The starting design was an antibody Fv directed at a DUF5659 domain-containing protein from Pricia sp.; the target sequence may represent a single domain of that protein. All structures and outcomes below came from computational prediction, and none was measured in an assay.

Target sequence: MYTTSDTALATFLIVSGYPLQGIDYSRPRFKFLFSDSPELKEIASQYIAGRALTEPISFNRINKKVLRILRQQIQWGED

Starting design: VH: QVQLQESGPGLVKPSETLSLTCSISGVSISDYQWSWIRQSPGKGLEWIGYINFTGKTNYNPSLKSRLTISVDTSKNQFSLKITSVTAADTAVYYCASADIISAYYLDYWGQGTPVTVSS VL: EIVLTQSPATLSVSPGGRASLSCRASQSVDDFLSWYQQKPGQAPRLVIYGASNRATDISPRFSGSRSGTDFNLTISRMQSGDFAVYFCQQSIDGRYTFGQGTKLEIK

Here is the predicted structure of the unmutated complex.
């Protein structure tokens, strides 16, 4: 598994065609989980290096989806 | 409401190309990963491959050399081609969807379409 | 390659009874294991996702659990509509892998 707590990186990976497998809500930080691959690591390294390019409308749409799920899960996860 | 419907010929001759289409309604094609799965008595449920809204594909390695999966967003459809078919490709074929933010399970399935490879 | 092994192959249960179906993963899949129900002539239908979460409109009579790489689906107070074939599935490695199925039939 490739993991990150960076919501913007997770959003970038999804918009780049790497589906989110799930979210680990373990404390102290949640983590986004992806199927690891050399291709995913390369595109993540471009993001970390500040060289990521993405289509902004798609990025914003997916980022909103991710944030909505996080808010819902945190609110109801205490049950 | 979300609906997936497979279509295509039910009979294909050996060595020819199997070609199927899945029609999608009730959801945005951009929010989902789109898979083909087949089911046969000998192999059970077998994942064939998927495509997402970016056009990125992932194929089952055992079939990869014979597969093409494509998407037509203007028609809200995605398709499967398998070349050089044999009797081992006889199965019921399903299309299915996974939300791109929760891709570890398949939430919507078509009804399935049987395909027989026979002379 | 991840292999999912289901047991038993066939399970006979009286109506009103309790069924327990097993799925073992050959390596860790975390909680990312799902269960599907398939009735004759129908597509599989999602029942459980994330090891223990019920899909939309699934009866609380269905429950899933995990112990390491061993997963169970339990169905209490069996009804006629619950007799079907059940499959487990994982995708942690980017490939969708299914178990071979457990047929749940009337005793």
């Amino acid at each position: 598994m490739y993991t990150t707590s960076d919501t913007a990186l997770a959003t970038f990976l999804i918009v780049s065609g790497y589906p989110l497998q799930g979210i680990d809500y373990s404390r102290p930080r949640f983590k986004f989980l992806f199927s690891d691959s050399p291709e995913l690591k390369e595109i993540a390294s471009q993001y970390i290096a500040g060289r990521a390019l993405t289509e902004p409308i798609s990025f914003n749409r997916i980022n909103k989806k991710v944030l909505r799920i996080l808010r819902q899960q945190i609110q109801w996860g205490e049950d | 409401q979300v609906q997936l419907q497979e279509s295509g010929p039910g009979l294909v001759k050996p060595s020819e190309t199997l070609s199927l289409t899945c029609s999608i309604s009730g959801v945005s094609i951009s929010d989902y990963q789109w898979s083909w799965i087949r089911q046969s008595p000998g192999k059970g449920l077998e994942w064939i491959g998927y495509i997402n809204f970016t056009g990125k594909t992932n194929y089952n390695p055992s079939l990869k050399s014979r597969l093409t999966i494509s998407v037509d967003t203007s028609k809200n459809q995605f398709s499967l081609k398998i070349t050089s078919v044999t009797a081992a490709d006889t199965a019921v074929y399903y299309c299915a969807s996974a939300d791109i933010i929760s891709a570890y399970y398949l939430d919507y399935w078509g009804q399935g379409t049987p395909v027989t490879v026979s002379s | 390659e991840i292999v999912l092994t289901q047991s038993p192959a066939t399970l006979s249960v009286s109506p009103g009874g309790r069924a327990s179906l097993s799925c073992r993963a050959s390596q860790s899949v975390d909680d990312f294991l799902s269960w599907y129900q398939q009735k004759p002539g129908q597509a599989p239908r999602l029942v459980i996702y994330g090891a223990s979460n019920r899909a939309t409109d699934i009866s609380p009579r269905f429950s899933g659990s995990r112990s390491g790489t061993d997963f169970n689906l339990t169905i209490s107070r069996m009804q006629s509509g619950d007799f079907a074939v059940y499959f487990c599935q994982q995708s942690i490695d980017g490939r969708y892998t299914f178990g071979q199925g457990t047929k749940l039939e009337i005793k």

Numbering is sequential along each chain. HC and LC mark heavy- and light-chain residues, and unprefixed residues belong to the target.

In the starting model, HC D31 of CDR-H1 formed salt bridges with the helical residues R61 and K65. In CDR-H2, HC N52 hydrogen-bonded to the G17 backbone and HC K56 lay against G17 and Y18. CDR-H3 paired HC D99 with K65, set HC I100 against I14 and I62 and HC I101 against K65 and I69, and made backbone hydrogen bonds with L20. The light chain met M1, Q21, G22, L33 and S35.

## Candidate 1: HC D31P

Relative to the starting design, HC D31P was predicted to be far worse. The aspartate had paired with R61 and K65, whereas the proline variant could not be placed reliably on the target. Proline removes the negative charge and restricts the backbone, and either effect may have contributed. The parent sequence was unchanged.

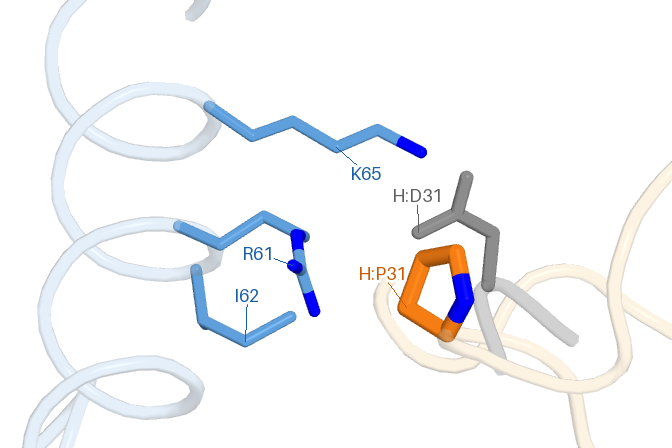
HC D31P, with the old side chain in gray, the new one in orange, and target residues R61, I62 and K65 in blue. Throughout, dashed lines are the polar contacts of just the one model drawn; the discussion ignores those that don't recur across predictions.

## Candidate 2: HC S102F/LC F32K

Checked in silico, HC S102F/LC F32K looked like an upgrade. In CDR-H3, HC S102 had only grazed L20, but phenylalanine reached I69 and the loop from I74 to G77. In CDR-L1, position 32 exchanged contacts with G22 and L33 for packing against W76.

The pose shifted as well. HC N52 moved its hydrogen bond to the V15 backbone, HC F53 settled against V15 and S58, and the HC D99 salt bridge and HC I100 backbone bond were lost. Covering the hydrophobic surface around I69, I74 and W76 plausibly outweighed these losses, although the two replacements could not be credited separately. Both entered the parent sequence.

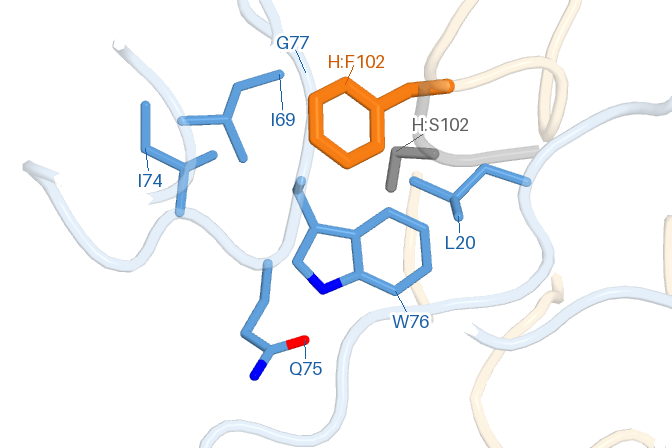
HC S102F with target residues L20, I69, I74, Q75, W76 and G77.

## Candidate 3: HC F102M

The HC F102M variant was expected to bind much less avidly than the parent sequence. Methionine packed against L20 instead of I69 and the I74–G77 loop, and HC Y104 and LC D31 lost their contacts with W76. Hydrophobicity alone thus seemed insufficient: a broad, rigid ring may support this loop in a way that a flexible chain cannot. HC F102 was retained.

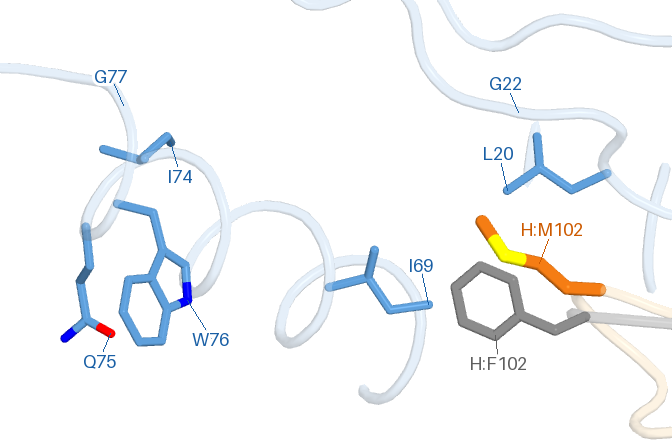
HC F102M with target residues L20, G22, I69, I74, Q75, W76 and G77.

## Candidate 4: HC F53L/LC D93L

Against the parent sequence, HC F53L/LC D93L gave a far worse prediction. Leucine in CDR-H2 scarcely reached V15 and S58, where the ring had rested. In CDR-L3, LC D93 had hydrogen-bonded to S35 and, through its backbone, to Q21; leucine kept only marginal contact with either. Two separate patches were loosened at once, leaving the share of each uncertain. Neither replacement was kept.

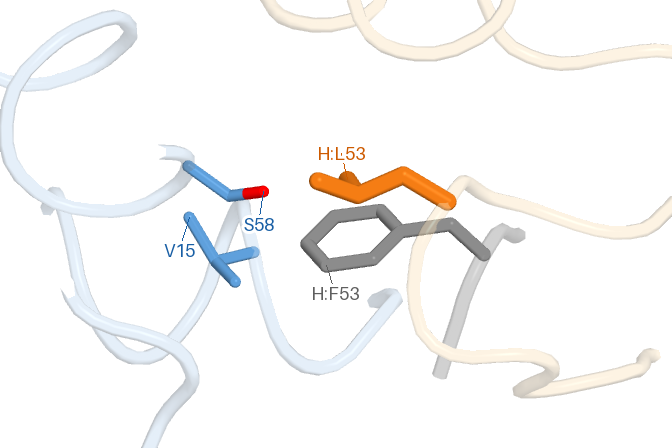
HC F53L with target residues V15 and S58.

## Candidate 5: LC D31T

In silico, LC D31T appeared to make little difference. The CDR-L1 aspartate had packed against W76, while threonine lay against G77 and hydrogen-bonded to its backbone. Meanwhile, HC F102 lost contact with Q75 and G77, and HC Y104 lost its bond to the L20 backbone. The gains and losses may have cancelled, and the parent sequence stood.

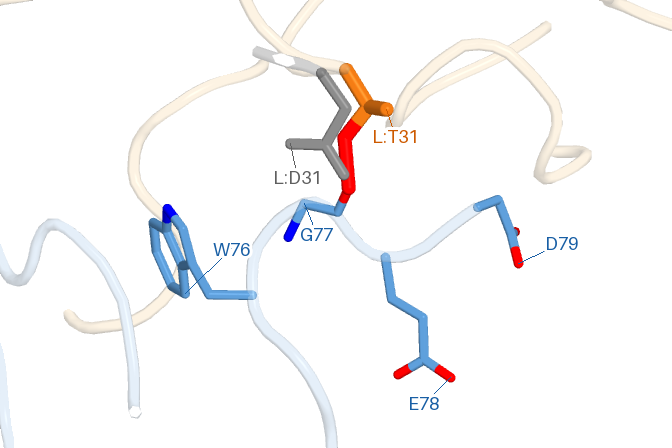
LC D31T with target residues W76, G77, E78 and D79.

## Candidate 6: LC D31N

The LC D31N variant was predicted to bind more avidly than the parent sequence. Asparagine packed against W76 as aspartate had, and the contacts changed elsewhere. HC I101 gained V66, HC Y105 bonded to the E78 backbone, and HC Y104 traded backbone partners L20 and Q21 for W76; HC F102 lost Q75.

Removing a negative charge near the acidic E78 and D79 may have helped. Threonine had also removed it without benefit, however, so preserving the shape that fitted W76 probably mattered too. LC D31N was carried forward.

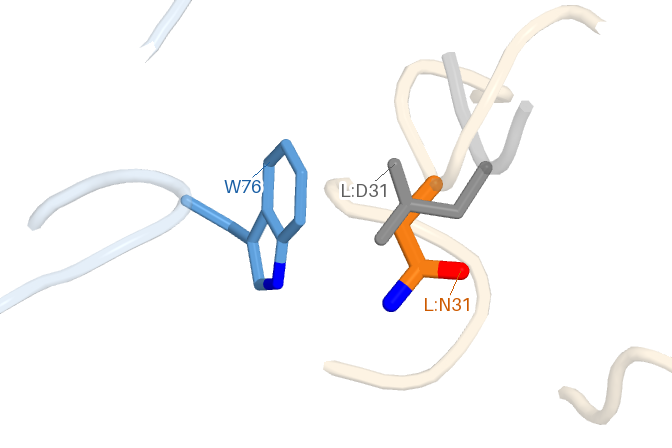
LC D31N with target residue W76.

## Candidate 7: HC S30G/Y104H

Compared with the parent sequence, HC S30G/Y104H was computed to be far worse. Glycine lacked the hydroxyl with which HC S30 in CDR-H1 had bonded to S58 and R61. Histidine in CDR-H3 still touched W76 and added Q21, but bonded to the L20 and Q21 backbone instead of that of W76. HC I101 and HC F102 gained contact with L20, while HC I100 lost I14 and I62 and HC I101 lost I62. The new contacts apparently did not make up for a weaker hold on the helices. Both replacements were discarded, their individual effects unresolved.

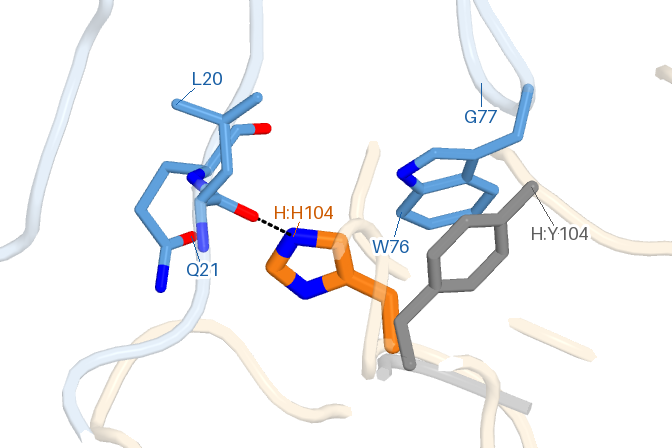
HC Y104H with target residues L20, Q21, W76 and G77.

## Candidate 8: HC L106F

Evaluated in silico, HC L106F looked like an improvement. Neither side chain at this CDR-H3 position made sustained contact with the target, so direct contacts did not explain the result. Nearby, HC F102 gained E78, HC Y105 gained G77, and HC Y104 returned its hydrogen bond from the W76 backbone to that of L20. The larger residue may have adjusted the loop from within the antibody. It joined the parent sequence.

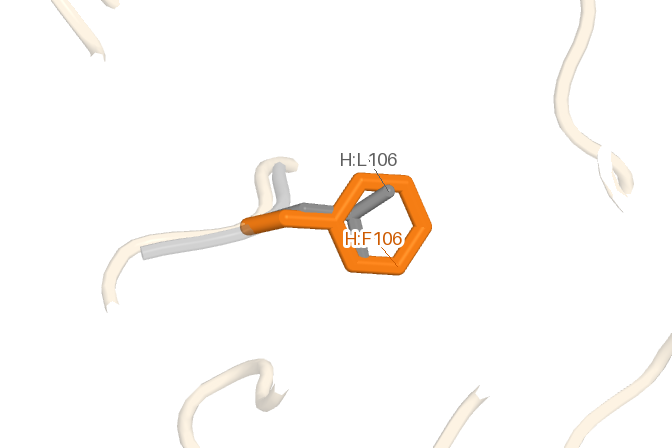
HC L106F, with no target residue close enough to be drawn.

## Candidate 9: HC F53L

The HC F53L variant was expected to bind less avidly than the parent sequence. As in candidate 4, leucine made only glancing contact with V15 and S58, but here no second replacement was involved. The smaller, branched side chain probably could not cover this helical surface as the flat ring did. HC F53 was retained.

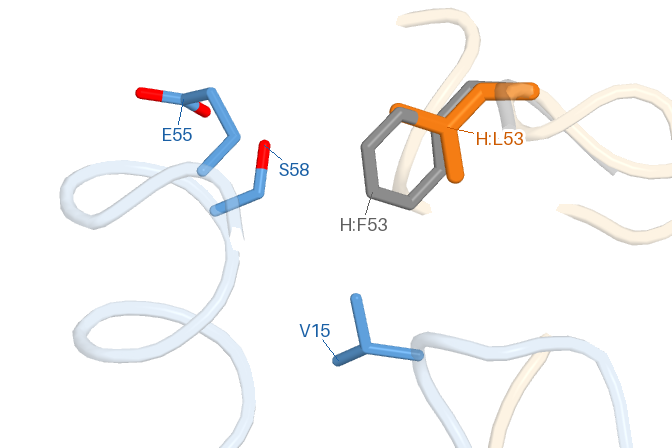
HC F53L with target residues V15, E55 and S58.

## Candidate 10: HC I101F

Set against the parent sequence, HC I101F was predicted to be far worse. This CDR-H3 isoleucine had fitted against I62, K65, V66 and I69 along one face of a helix. With phenylalanine, no dependable pose emerged. The site may have been too tight for a ring, although no modelled contacts could confirm this. Isoleucine was kept.

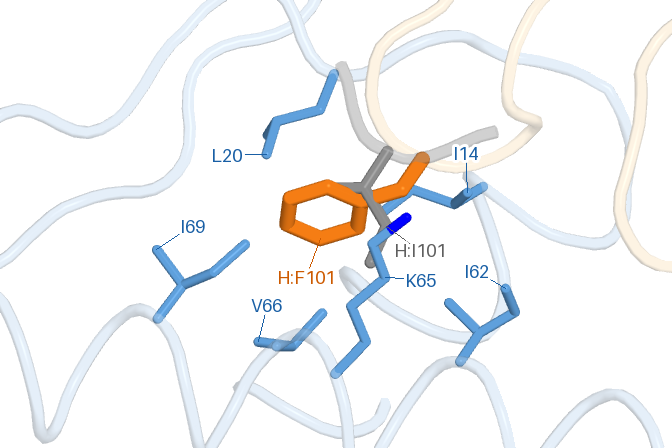
HC I101F with target residues I14, L20, I62, K65, V66 and I69.

## Candidate 11: HC D31S/K56H

In silico, HC D31S/K56H looked like a large downgrade. Serine gave up the salt bridges to R61 and K65. Histidine in CDR-H2 kept the lysine's packing on G17 and Y18, added S16, and hydrogen-bonded to Y18 and the G17 backbone. Other CDR-H2 contacts with G17 appeared, but HC I101 lost V66 and HC F102 lost I74. Given candidate 1, loss of the charge pairing was the likelier cause, though neither replacement was tested alone. Neither was adopted.

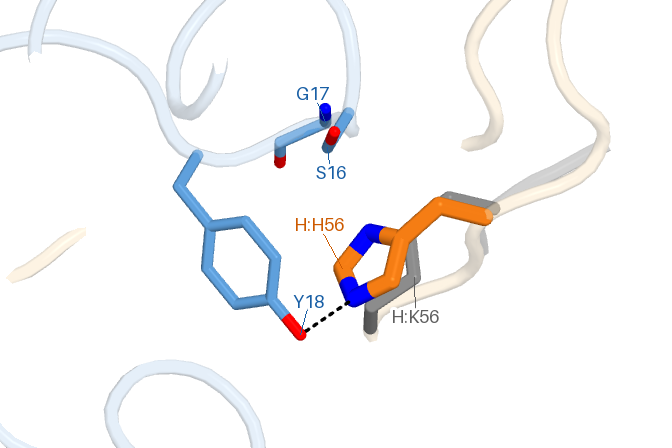
HC K56H with target residues S16, G17 and Y18.

## Candidate 12: HC F102D/LC G50P

The HC F102D/LC G50P variant was predicted to bind far less avidly than the parent sequence. HC F102 had spanned I69, I74 and W76–E78, and LC G50 in CDR-L2 had just brushed W76; the variant yielded no trustworthy pose. A carboxylate would be expected to suit this hydrophobic, acid-edged patch poorly, and proline could have distorted CDR-L2. The two effects were not separable, and the parent sequence was retained.

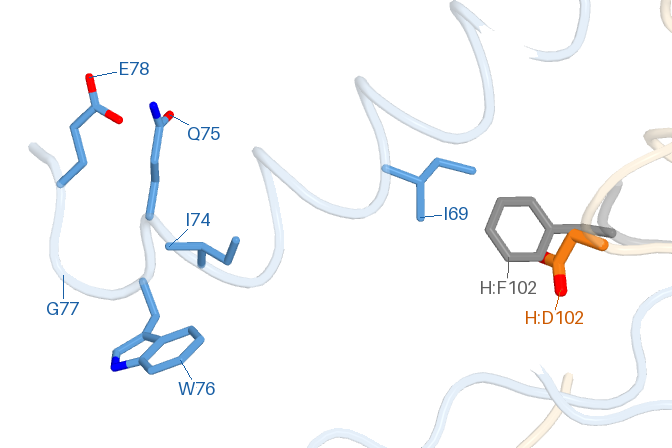
HC F102D with target residues I69, I74, Q75, W76, G77 and E78.

## Candidate 13: HC F53E

Relative to the parent sequence, HC F53E was computed to be worse. Glutamate hydrogen-bonded to S58 but gave up the ring's packing and brought a negative charge close to E55. The contacts of HC F102 with E78 and HC Y105 with G77 also disappeared. As with leucine, lost packing probably mattered, here perhaps compounded by repulsion. The replacement was dropped.

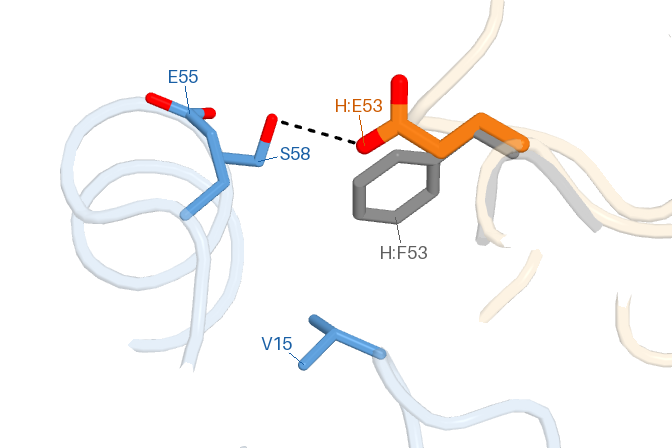
HC F53E with target residues V15, E55 and S58.

## Candidate 14: LC N31F

Checked in silico, LC N31F appeared to be a downgrade. Phenylalanine packed against W76 just as asparagine had, while HC Y105 lost contact with G77. These small changes did not fully explain the outcome, but the aspartate, threonine and asparagine variants had all been compact and polar, which this position may prefer. LC N31 was kept.

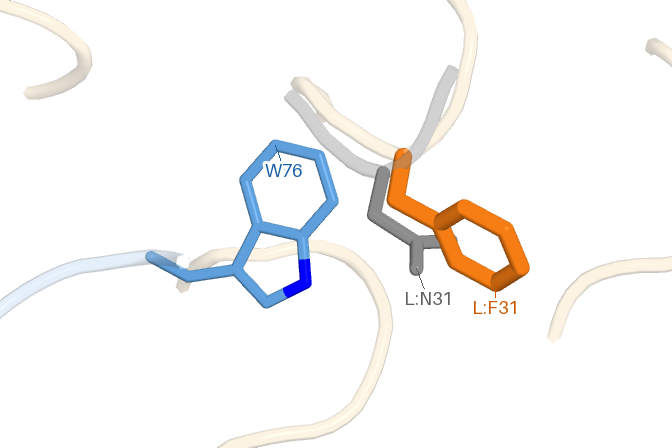
LC N31F with target residue W76.

## Candidate 15: HC F53Y/LC Y49W

The HC F53Y/LC Y49W variant was expected to bind much less avidly than the parent sequence. Tyrosine preserved the packing on V15 and S58. The framework residue LC Y49 had touched W76, G77 and D79, but tryptophan kept only W76. CDR-H2 gained contacts along V15–G17, while HC F102 lost I74 and E78 and HC Y104 lost its bond to L20. The bulkier indole may have disturbed the target's C-terminal loop, although a cost from the added hydroxyl could not be excluded. Neither replacement was carried forward.

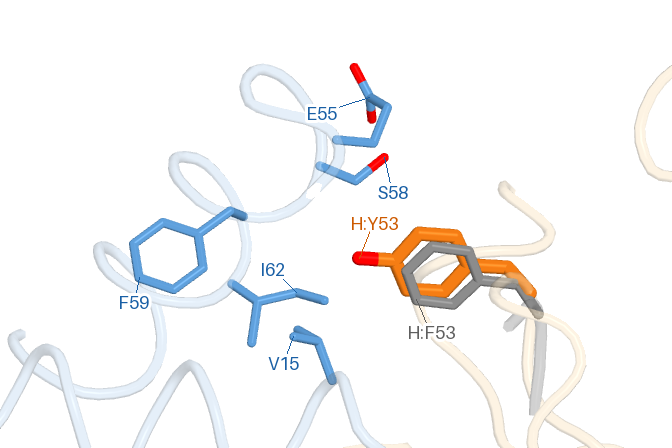
HC F53Y with target residues V15, E55, S58, F59 and I62.

## Final design and target preferences

The best design overall was candidate 8, carrying HC S102F/L106F and LC D31N/F32K. It was predicted to bind far better than the starting design, with a confidently modelled interface.

Final sequence: VH: QVQLQESGPGLVKPSETLSLTCSISGVSISDYQWSWIRQSPGKGLEWIGYINFTGKTNYNPSLKSRLTISVDTSKNQFSLKITSVTAADTAVYYCASADIIFAYYFDYWGQGTPVTVSS VL: EIVLTQSPATLSVSPGGRASLSCRASQSVDNKLSWYQQKPGQAPRLVIYGASNRATDISPRFSGSRSGTDFNLTISRMQSGDFAVYFCQQSIDGRYTFGQGTKLEIK

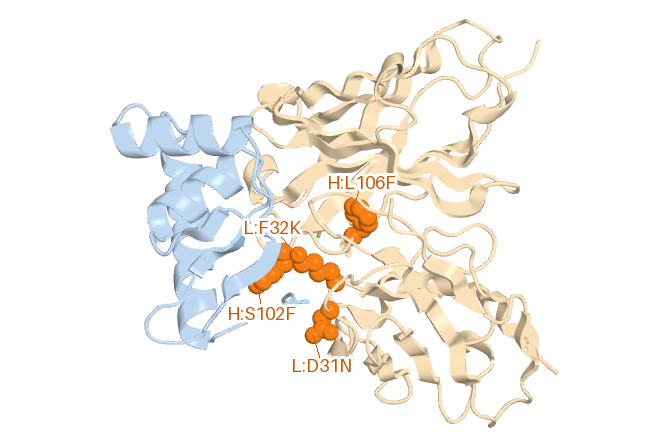
The final complex, with the target in pale blue, the binder in pale orange, and side chains differing from the start as orange spheres.

The predictions favored a binder that held both the target's helices and its C-terminal loop. On the helices, this meant an acidic HC D31 facing R61 and K65, a hydrogen-bonding HC S30 beside S58 and R61, aliphatic HC I100 and HC I101 against I14, I62, V66 and I69, and an aromatic HC F53 over V15 and S58. At the loop, they favored phenylalanine at HC 102, with HC Y104, LC Y49, LC K32 and a small, neutral amide at LC 31 surrounding W76. LC K32 and LC D93 also supplied hydrogen bonds around Q21 and S35, and HC F106 appeared to help indirectly. Several of these preferences, including those at HC 30, HC 104, LC 32, LC 49 and LC 93, rested on paired replacements, and HC I100 was never varied.

The predictions disfavored losing the charge at HC 31, removing the ring at HC 53 or HC 102, placing an acid beside E55, and introducing phenylalanine at HC 101 or LC 31. Extra hydrogen bonds did not appear to compensate when the hydrophobic packing or the salt bridges were lost.